Designing a nanobody against a bacterial thioredoxin

A tryptophan on a helix, with a glutamate one turn away, marks this binding site on thioredoxin from Parachlamydia acanthamoebae. Every structure described here is predicted, and every ranking is computed from those models, not measured.

The target sequence: MDKSWLFALLLLLSVNDLKAESPYQSNNFLVEEITEENFYSKTQERPTLIDFYAPWCGSCIIFEPTFVKIAQEMRERVIFYKVNIDTSWNLLEQYEIVSIPTLIFFKDGREINRHEGELPENSLKAFIYSNL

The starting nanobody: QVQLQESGGGLVQPGGSLRLSCTASESTVNILWMGWYRQISGKERELVARINITEDLYDYSDSVKGRFTITRDNTKNTVYLQMNSLKRGDTAVYYCNALNFRGGRLNYIWGQGTQVTVSS

In silico complex, binder last:
């Protein structure tokens, strides 16, 4: 007596779902983008480092992983933000931004120091520590 | 070097209209915004209107809101200022302005200006 039910055990394996495209898939930390509307309130209470950037700027793109990494490492000492110059024209004029990326360090809502251009990781840390 | 060419200035009666044009001298894929400033005789140059590269952000001075409209044609590298309901206080030299990005640096560019006179 032949029983064909042995093939009824073929498991319908779900296809491996491709990982959903997600901006947060491999990184829990993001640098908040701020705008002209909240810039003043965001820079008042803690030491703050701001990256003035644009999404089409090649050196800004190359620098961003370093900025995010240090932002996560130093988040207990310094708050990190970024400002897109495409949408922040009054801030560009007020702070006389002439190149991007430009880093500006703030204490008590006032500019303490700045750096024009990207920085390697150790130089970025040194810049921050010199202004704490 | 990018140059800005203005046109469309002239004499108009109060309540009249003019349209200013400003064209950049070369393709400017990185012109972040273009706009208009004006200088009223005896005063400092002031913002009138400006528009960003994606045309979704506008900035108008309070004195021109509702009367002036800025538009941009990126295929022609040209910005326009439609000026309606003109008043005597709008008499000024109007300067085209652009901000471009080149070699990692932001560069502000000014036109030579065009006179607008509102007089009866």

Residues are numbered sequentially along each chain, not by an antibody scheme. At the start, binder Trp33 and Arg50 lie against target Trp89, while binder Tyr37 and Arg50 make polar contacts with target Glu93. In the binder's CDR3 loop, Phe101 meets target Trp56 and Ile100, Arg105 pairs with target Glu116, and Leu106 rests among target Ile85, Ile97 and Val98. Each design is compared with the parent sequence, the best one found up to that point.

What does Gly104Asn in the binder's CDR3 do? The design ranks higher and becomes the parent sequence. Glycine only grazes target Val98, Ser99 and Ile100, whereas asparagine hydrogen-bonds to target Ser59, and its backbone bonds to the backbone of Ile100. These links probably help fasten CDR3 to the target.

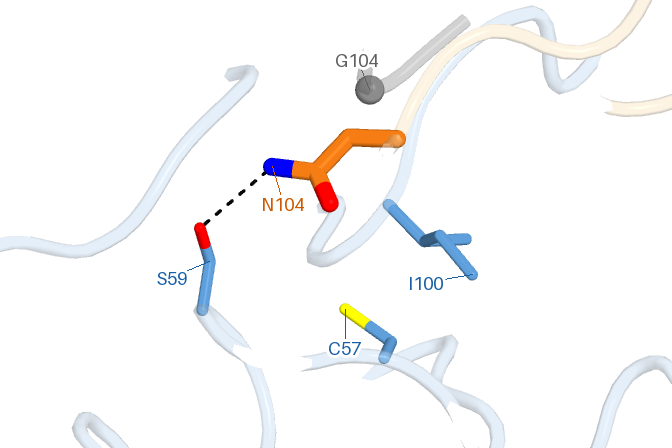
Gly104Asn beside target Cys57, Ser59 and Ile100, with the old residue in gray, the new side chain in orange and target residues in blue. Here and below, any dashes link polar atoms that lie close in one sampled model; the text counts only contacts that most of the models share.

How does Tyr108Asp, further along CDR3, fare? It ranks far lower. The tyrosine hydrogen-bonds to the backbone of target Ile97, and with aspartate the binder cannot be placed reliably. Repulsion from nearby target Glu93 is a plausible cause, though there are no dependable new contacts to confirm it.

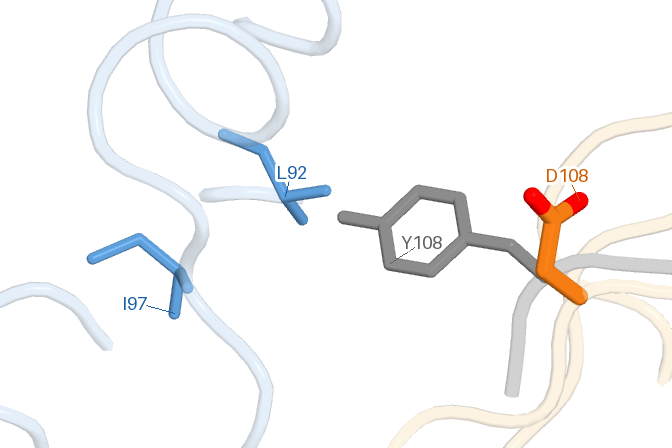
Tyr108Asp with target Leu92 and Ile97.

What about Tyr108Lys at the same position? This design ranks higher, so the parent sequence now carries Gly104Asn/Tyr108Lys. Lysine gives up the bond to target Ile97 to lie along target Glu93 in a salt bridge, a charge pairing that may contribute to the gain. Elsewhere, binder Leu32 shifts from target Trp56 to Asp86, and binder Trp33 and Leu99 gain contact with target Glu93 and Leu92, respectively.

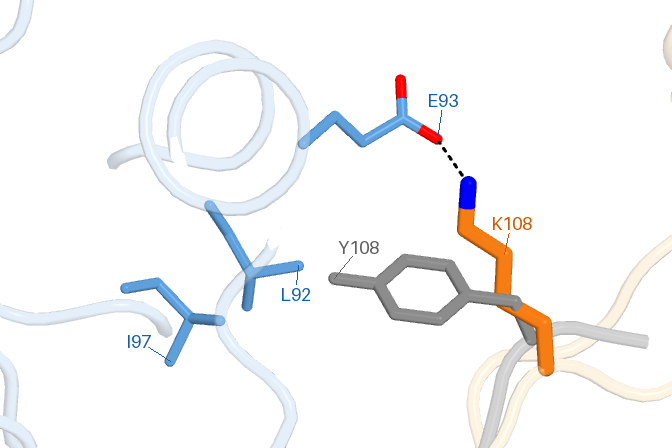
Tyr108Lys with target Leu92, Glu93 and Ile97.

Where does Ile51Val in CDR2 rank? It falls below the parent sequence. Both side chains merely brush target Trp89, but binder Leu32 loses target Asp86, and binder Trp33 loses target Leu92 and Glu93. The effect seems indirect, with isoleucine perhaps supporting the loops that do touch the target.

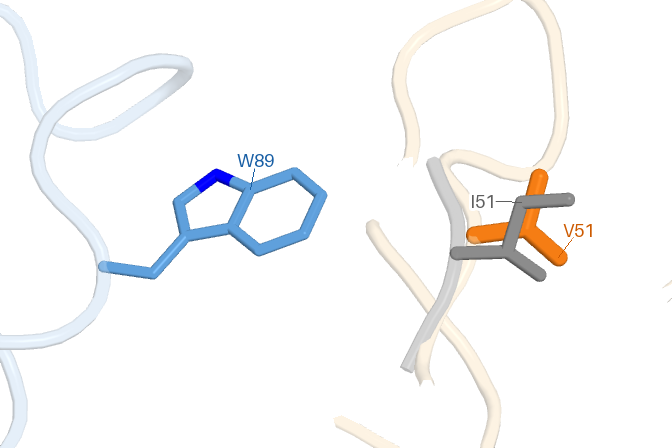
Ile51Val near target Trp89.

What comes of Leu32Ile/Leu106Phe, in CDR1 and CDR3? The pair ranks lower. Binder residue 32 moves from target Asp86 to Trp56. The phenylalanine keeps leucine's contacts, including the backbone hydrogen bond to target Val98, and adds target Leu92, Ser99 and Ile100. Contacts along the helix are lost, however, among them the hydrogen bond from binder Arg50 to target Asn90. This design alone cannot show which replacement is responsible.

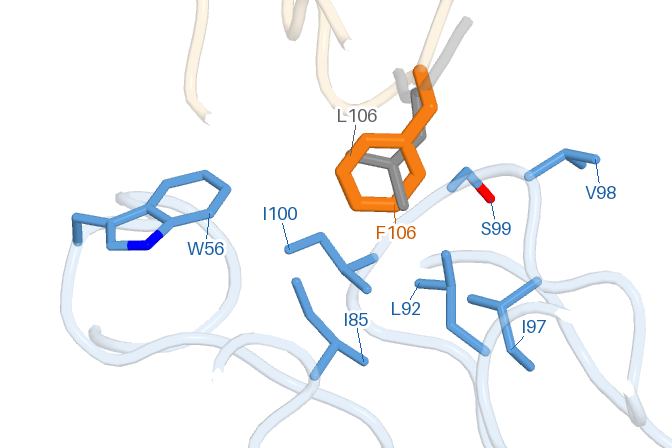
Leu106Phe, from Leu32Ile/Leu106Phe, among target Trp56, Ile85, Leu92 and Ile97 through Ile100.

How does Asn52Ser in CDR2 compare with the parent sequence? It ranks lower. Asparagine rests against target Trp89, which the shorter serine hardly reaches in this design. Binder Trp33 also loses target Leu92 and Glu93, and binder Leu32 trades target Asp86 for Trp56, suggesting a looser fit on the helix with these neighbors.

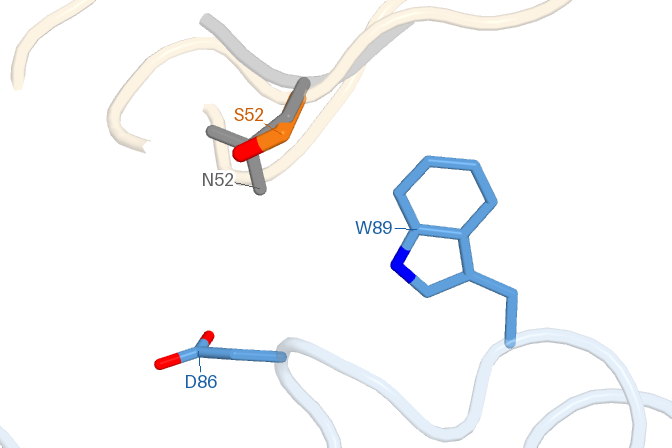
Asn52Ser near target Asp86 and Trp89.

What does Leu106Phe do by itself? The ranking stays about level, and the parent sequence is kept. The ring retains target Ile85 and Val98 and the backbone bond, exchanging Ile97 for Leu92 and Ile100. This hydrophobic patch apparently accepts either side chain, which points to Leu32Ile as the liability in the earlier pair.

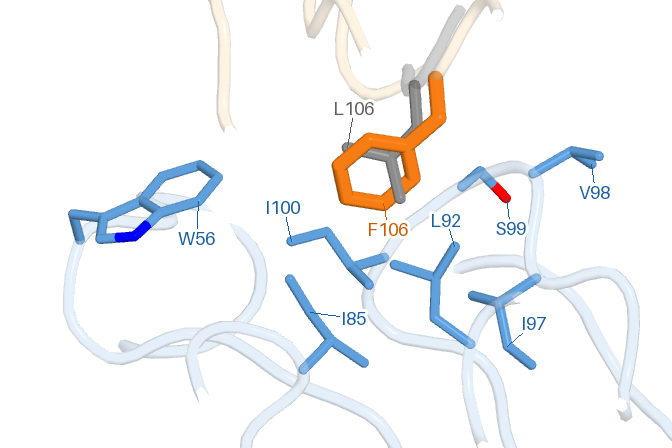
Leu106Phe alone among target Trp56, Ile85, Leu92 and Ile97 through Ile100.

What follows from Lys108Thr in CDR3? A lower rank. Threonine is short and uncharged, and it makes no lasting target contact where lysine has a salt bridge to Glu93. The contacts of binder Leu32 with target Asp86 and binder Trp33 with target Glu93, which arrive with lysine, leave with it too.

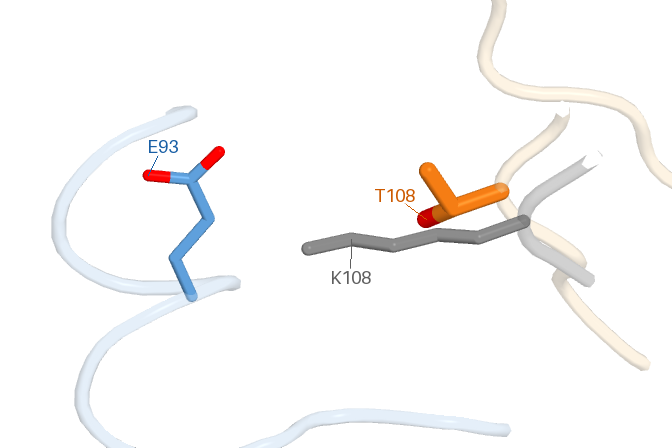
Lys108Thr beside target Glu93.

How does Ile51Arg in CDR2 turn out? The design ranks lower. Isoleucine's faint touch on target Trp89 gives way to no consistent contact, and binder Asn52 loses that ring as well. Binder Leu32 and Trp33 part from target Asp86 and Glu93, as they do with valine, again suggesting a structural role for Ile51.

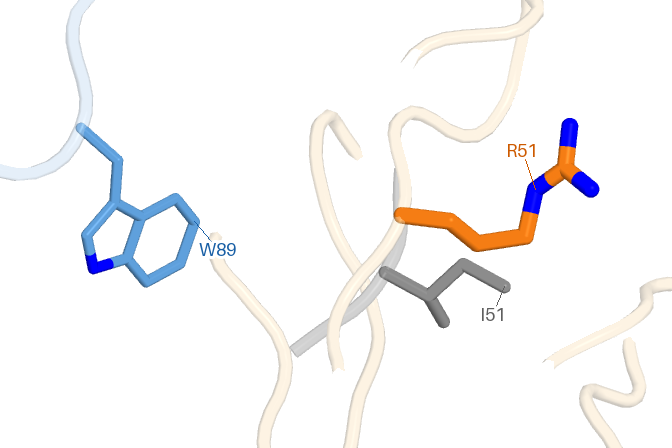
Ile51Arg near target Trp89.

What is the effect of Leu32Glu in CDR1? It ranks far below the parent sequence. Leucine lies against target Asp86, and the glutamate design yields no trustworthy binding arrangement. Bringing two carboxylates together while removing a hydrophobic side chain is a likely explanation.

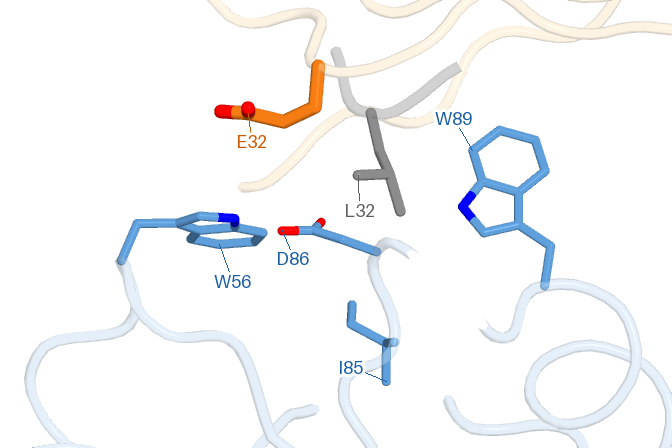
Leu32Glu with target Trp56, Ile85, Asp86 and Trp89.

Where does Leu57Glu in CDR2 leave the design? Much lower in rank. Leucine covers target Thr87 and Trp89, while glutamate only skims Thr87. Binder Leu99 picks up target Trp89, but binder Leu32 and Trp33 both lose contacts. A carboxylate, which prefers water, is probably a poor substitute for a nonpolar surface beside the indole ring.

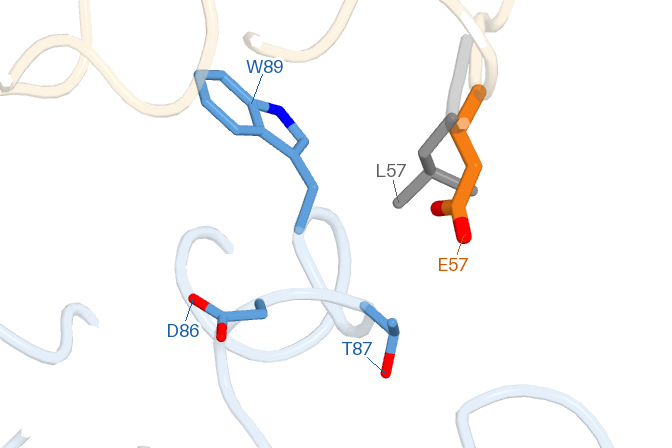
Leu57Glu with target Asp86, Thr87 and Trp89.

What happens with Leu32Phe/Arg50Gly, in CDR1 and CDR2? The design ranks far lower, and its placement on the target is uncertain. In the parent sequence, Leu32 touches target Asp86, while Arg50 lies on target Trp89, hydrogen-bonds to Asn90 and forms a salt bridge with Glu93. Glycine has no side chain for those tasks, and phenylalanine may crowd its site, but the two effects cannot be separated.

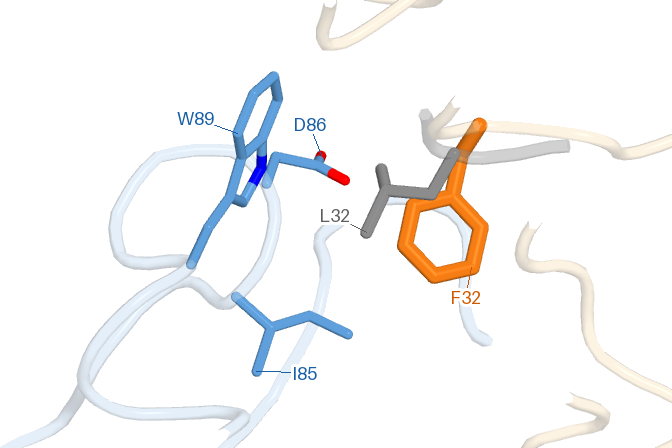
Leu32Phe, from Leu32Phe/Arg50Gly, overlaid on the parent's pose near target Ile85, Asp86 and Trp89.

How does the design respond to Asp59Asn in the binder's CDR2? Its rank drops sharply. Aspartate sits against target Trp89, but the similarly sized asparagine holds no stable target contact, and the CDR1 contacts rearrange. The negative charge may help organize neighboring binder side chains, although the contacts do not explain so large a fall.

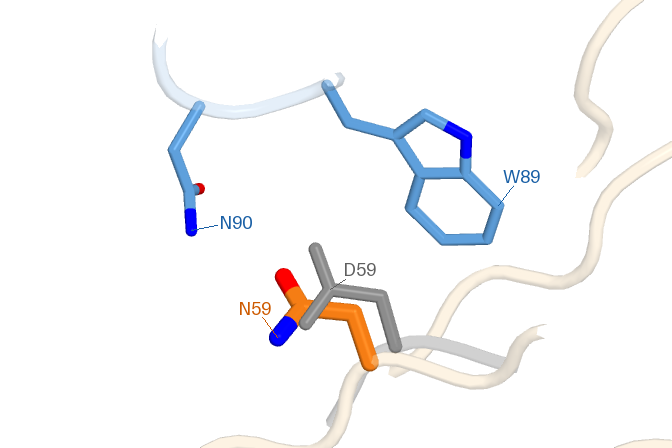
Asp59Asn near target Trp89 and Asn90.

What results from Leu57Ala/Leu106Asp, in CDR2 and CDR3? This pair ranks far lower, with no dependable model of the complex. In the parent sequence, Leu57 meets target Thr87 and Trp89, and Leu106 meets target Ile85, Ile97 and Val98. Trimming the first and putting a charge into the hydrophobic setting of the second could each be costly.

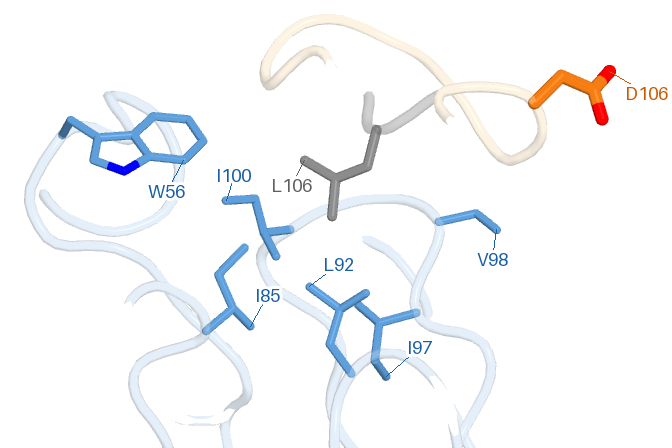
Leu106Asp, from Leu57Ala/Leu106Asp, overlaid on the parent's pose among target Trp56, Ile85, Leu92, Ile97, Val98 and Ile100.

How does Lys108Arg in CDR3 fare? It ranks far lower. Arginine keeps both the packing and the salt bridge with target Glu93, so positive charge is not sufficient. Binder Tyr37 gains a hydrogen bond to target Trp89, but binder Asn52 loses that residue, and binder Trp33 loses target Leu92 and Glu93. The broader guanidinium group may disturb the fit around the helix, though these shifts hardly account for the size of the drop.

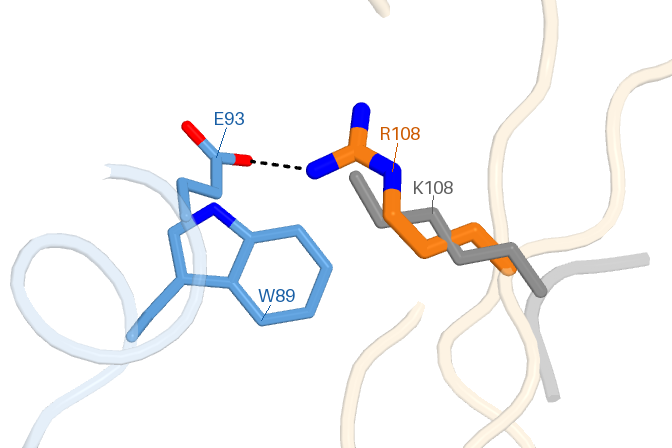
Lys108Arg with target Trp89 and Glu93.

What does Trp33Tyr/Asn52Ser, in CDR1 and CDR2, produce? A design that ranks higher and becomes the parent sequence. Binder Trp33 touches target Trp89, Leu92 and Glu93, whereas tyrosine keeps only Trp89. Serine now rests against that ring, as asparagine does in the parent. Because Asn52Ser alone ranks lower, tyrosine makes the difference when serine is present, perhaps because its smaller ring lets the target tryptophan settle closer. Trp33Tyr alone is untested.

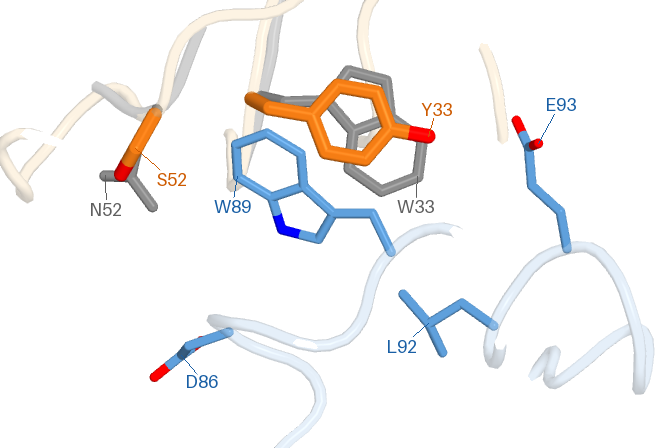
Trp33Tyr/Asn52Ser with target Asp86, Trp89, Leu92 and Glu93.

The best design overall carries Trp33Tyr/Asn52Ser/Gly104Asn/Tyr108Lys. It ranks far higher than the starting nanobody, and its interface is predicted with confidence.

Its sequence: QVQLQESGGGLVQPGGSLRLSCTASESTVNILYMGWYRQISGKERELVARISITEDLYDYSDSVKGRFTITRDNTKNTVYLQMNSLKRGDTAVYYCNALNFRGNRLNKIWGQGTQVTVSS

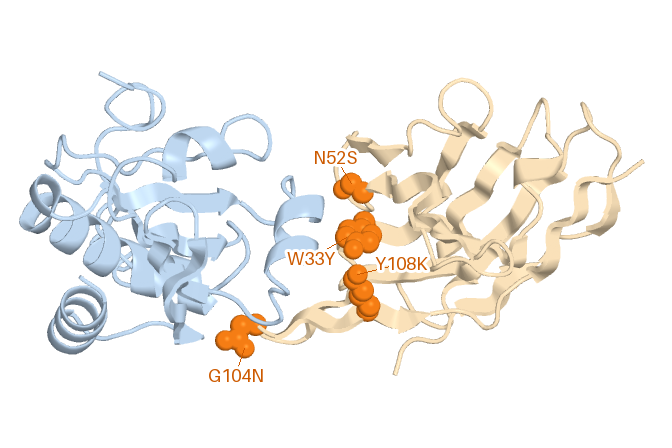
The whole final complex, with the target in pale blue, the binder in pale orange and the side chains that differ from the start as orange spheres.

The predictions favor a binder that surrounds target Trp89, here with Tyr33, Arg50, Ser52, Leu57 and Asp59. Position 57 does better with leucine than with an acid, position 59 with aspartate than with its amide, and serine at 52 is favored only alongside tyrosine at 33. Ile51 is best retained, apparently as support. Target Glu93 takes a hydrogen bond from binder Tyr37 and salt bridges from Arg50 and Lys108, with lysine outranking every other residue tried at 108.

Along the target's loops, the models favor leucine at binder position 32 against Ile85 and Asp86, a hydrophobic leucine or phenylalanine at 106 with its backbone bonded to target Val98, and asparagine at 104 bonded to the backbone of target Ile100. Binder Phe101 on target Trp56 and binder Arg105 paired with target Glu116 complete the interface, though neither is varied. The predictions argue against acids at binder positions 32, 57 and 108, and possibly against an acid at 106 or the loss of Arg50, each seen only in a pair. They also caution against assuming that a similar side chain is safe, since Ile51Val ranks lower and Asp59Asn and Lys108Arg rank far lower.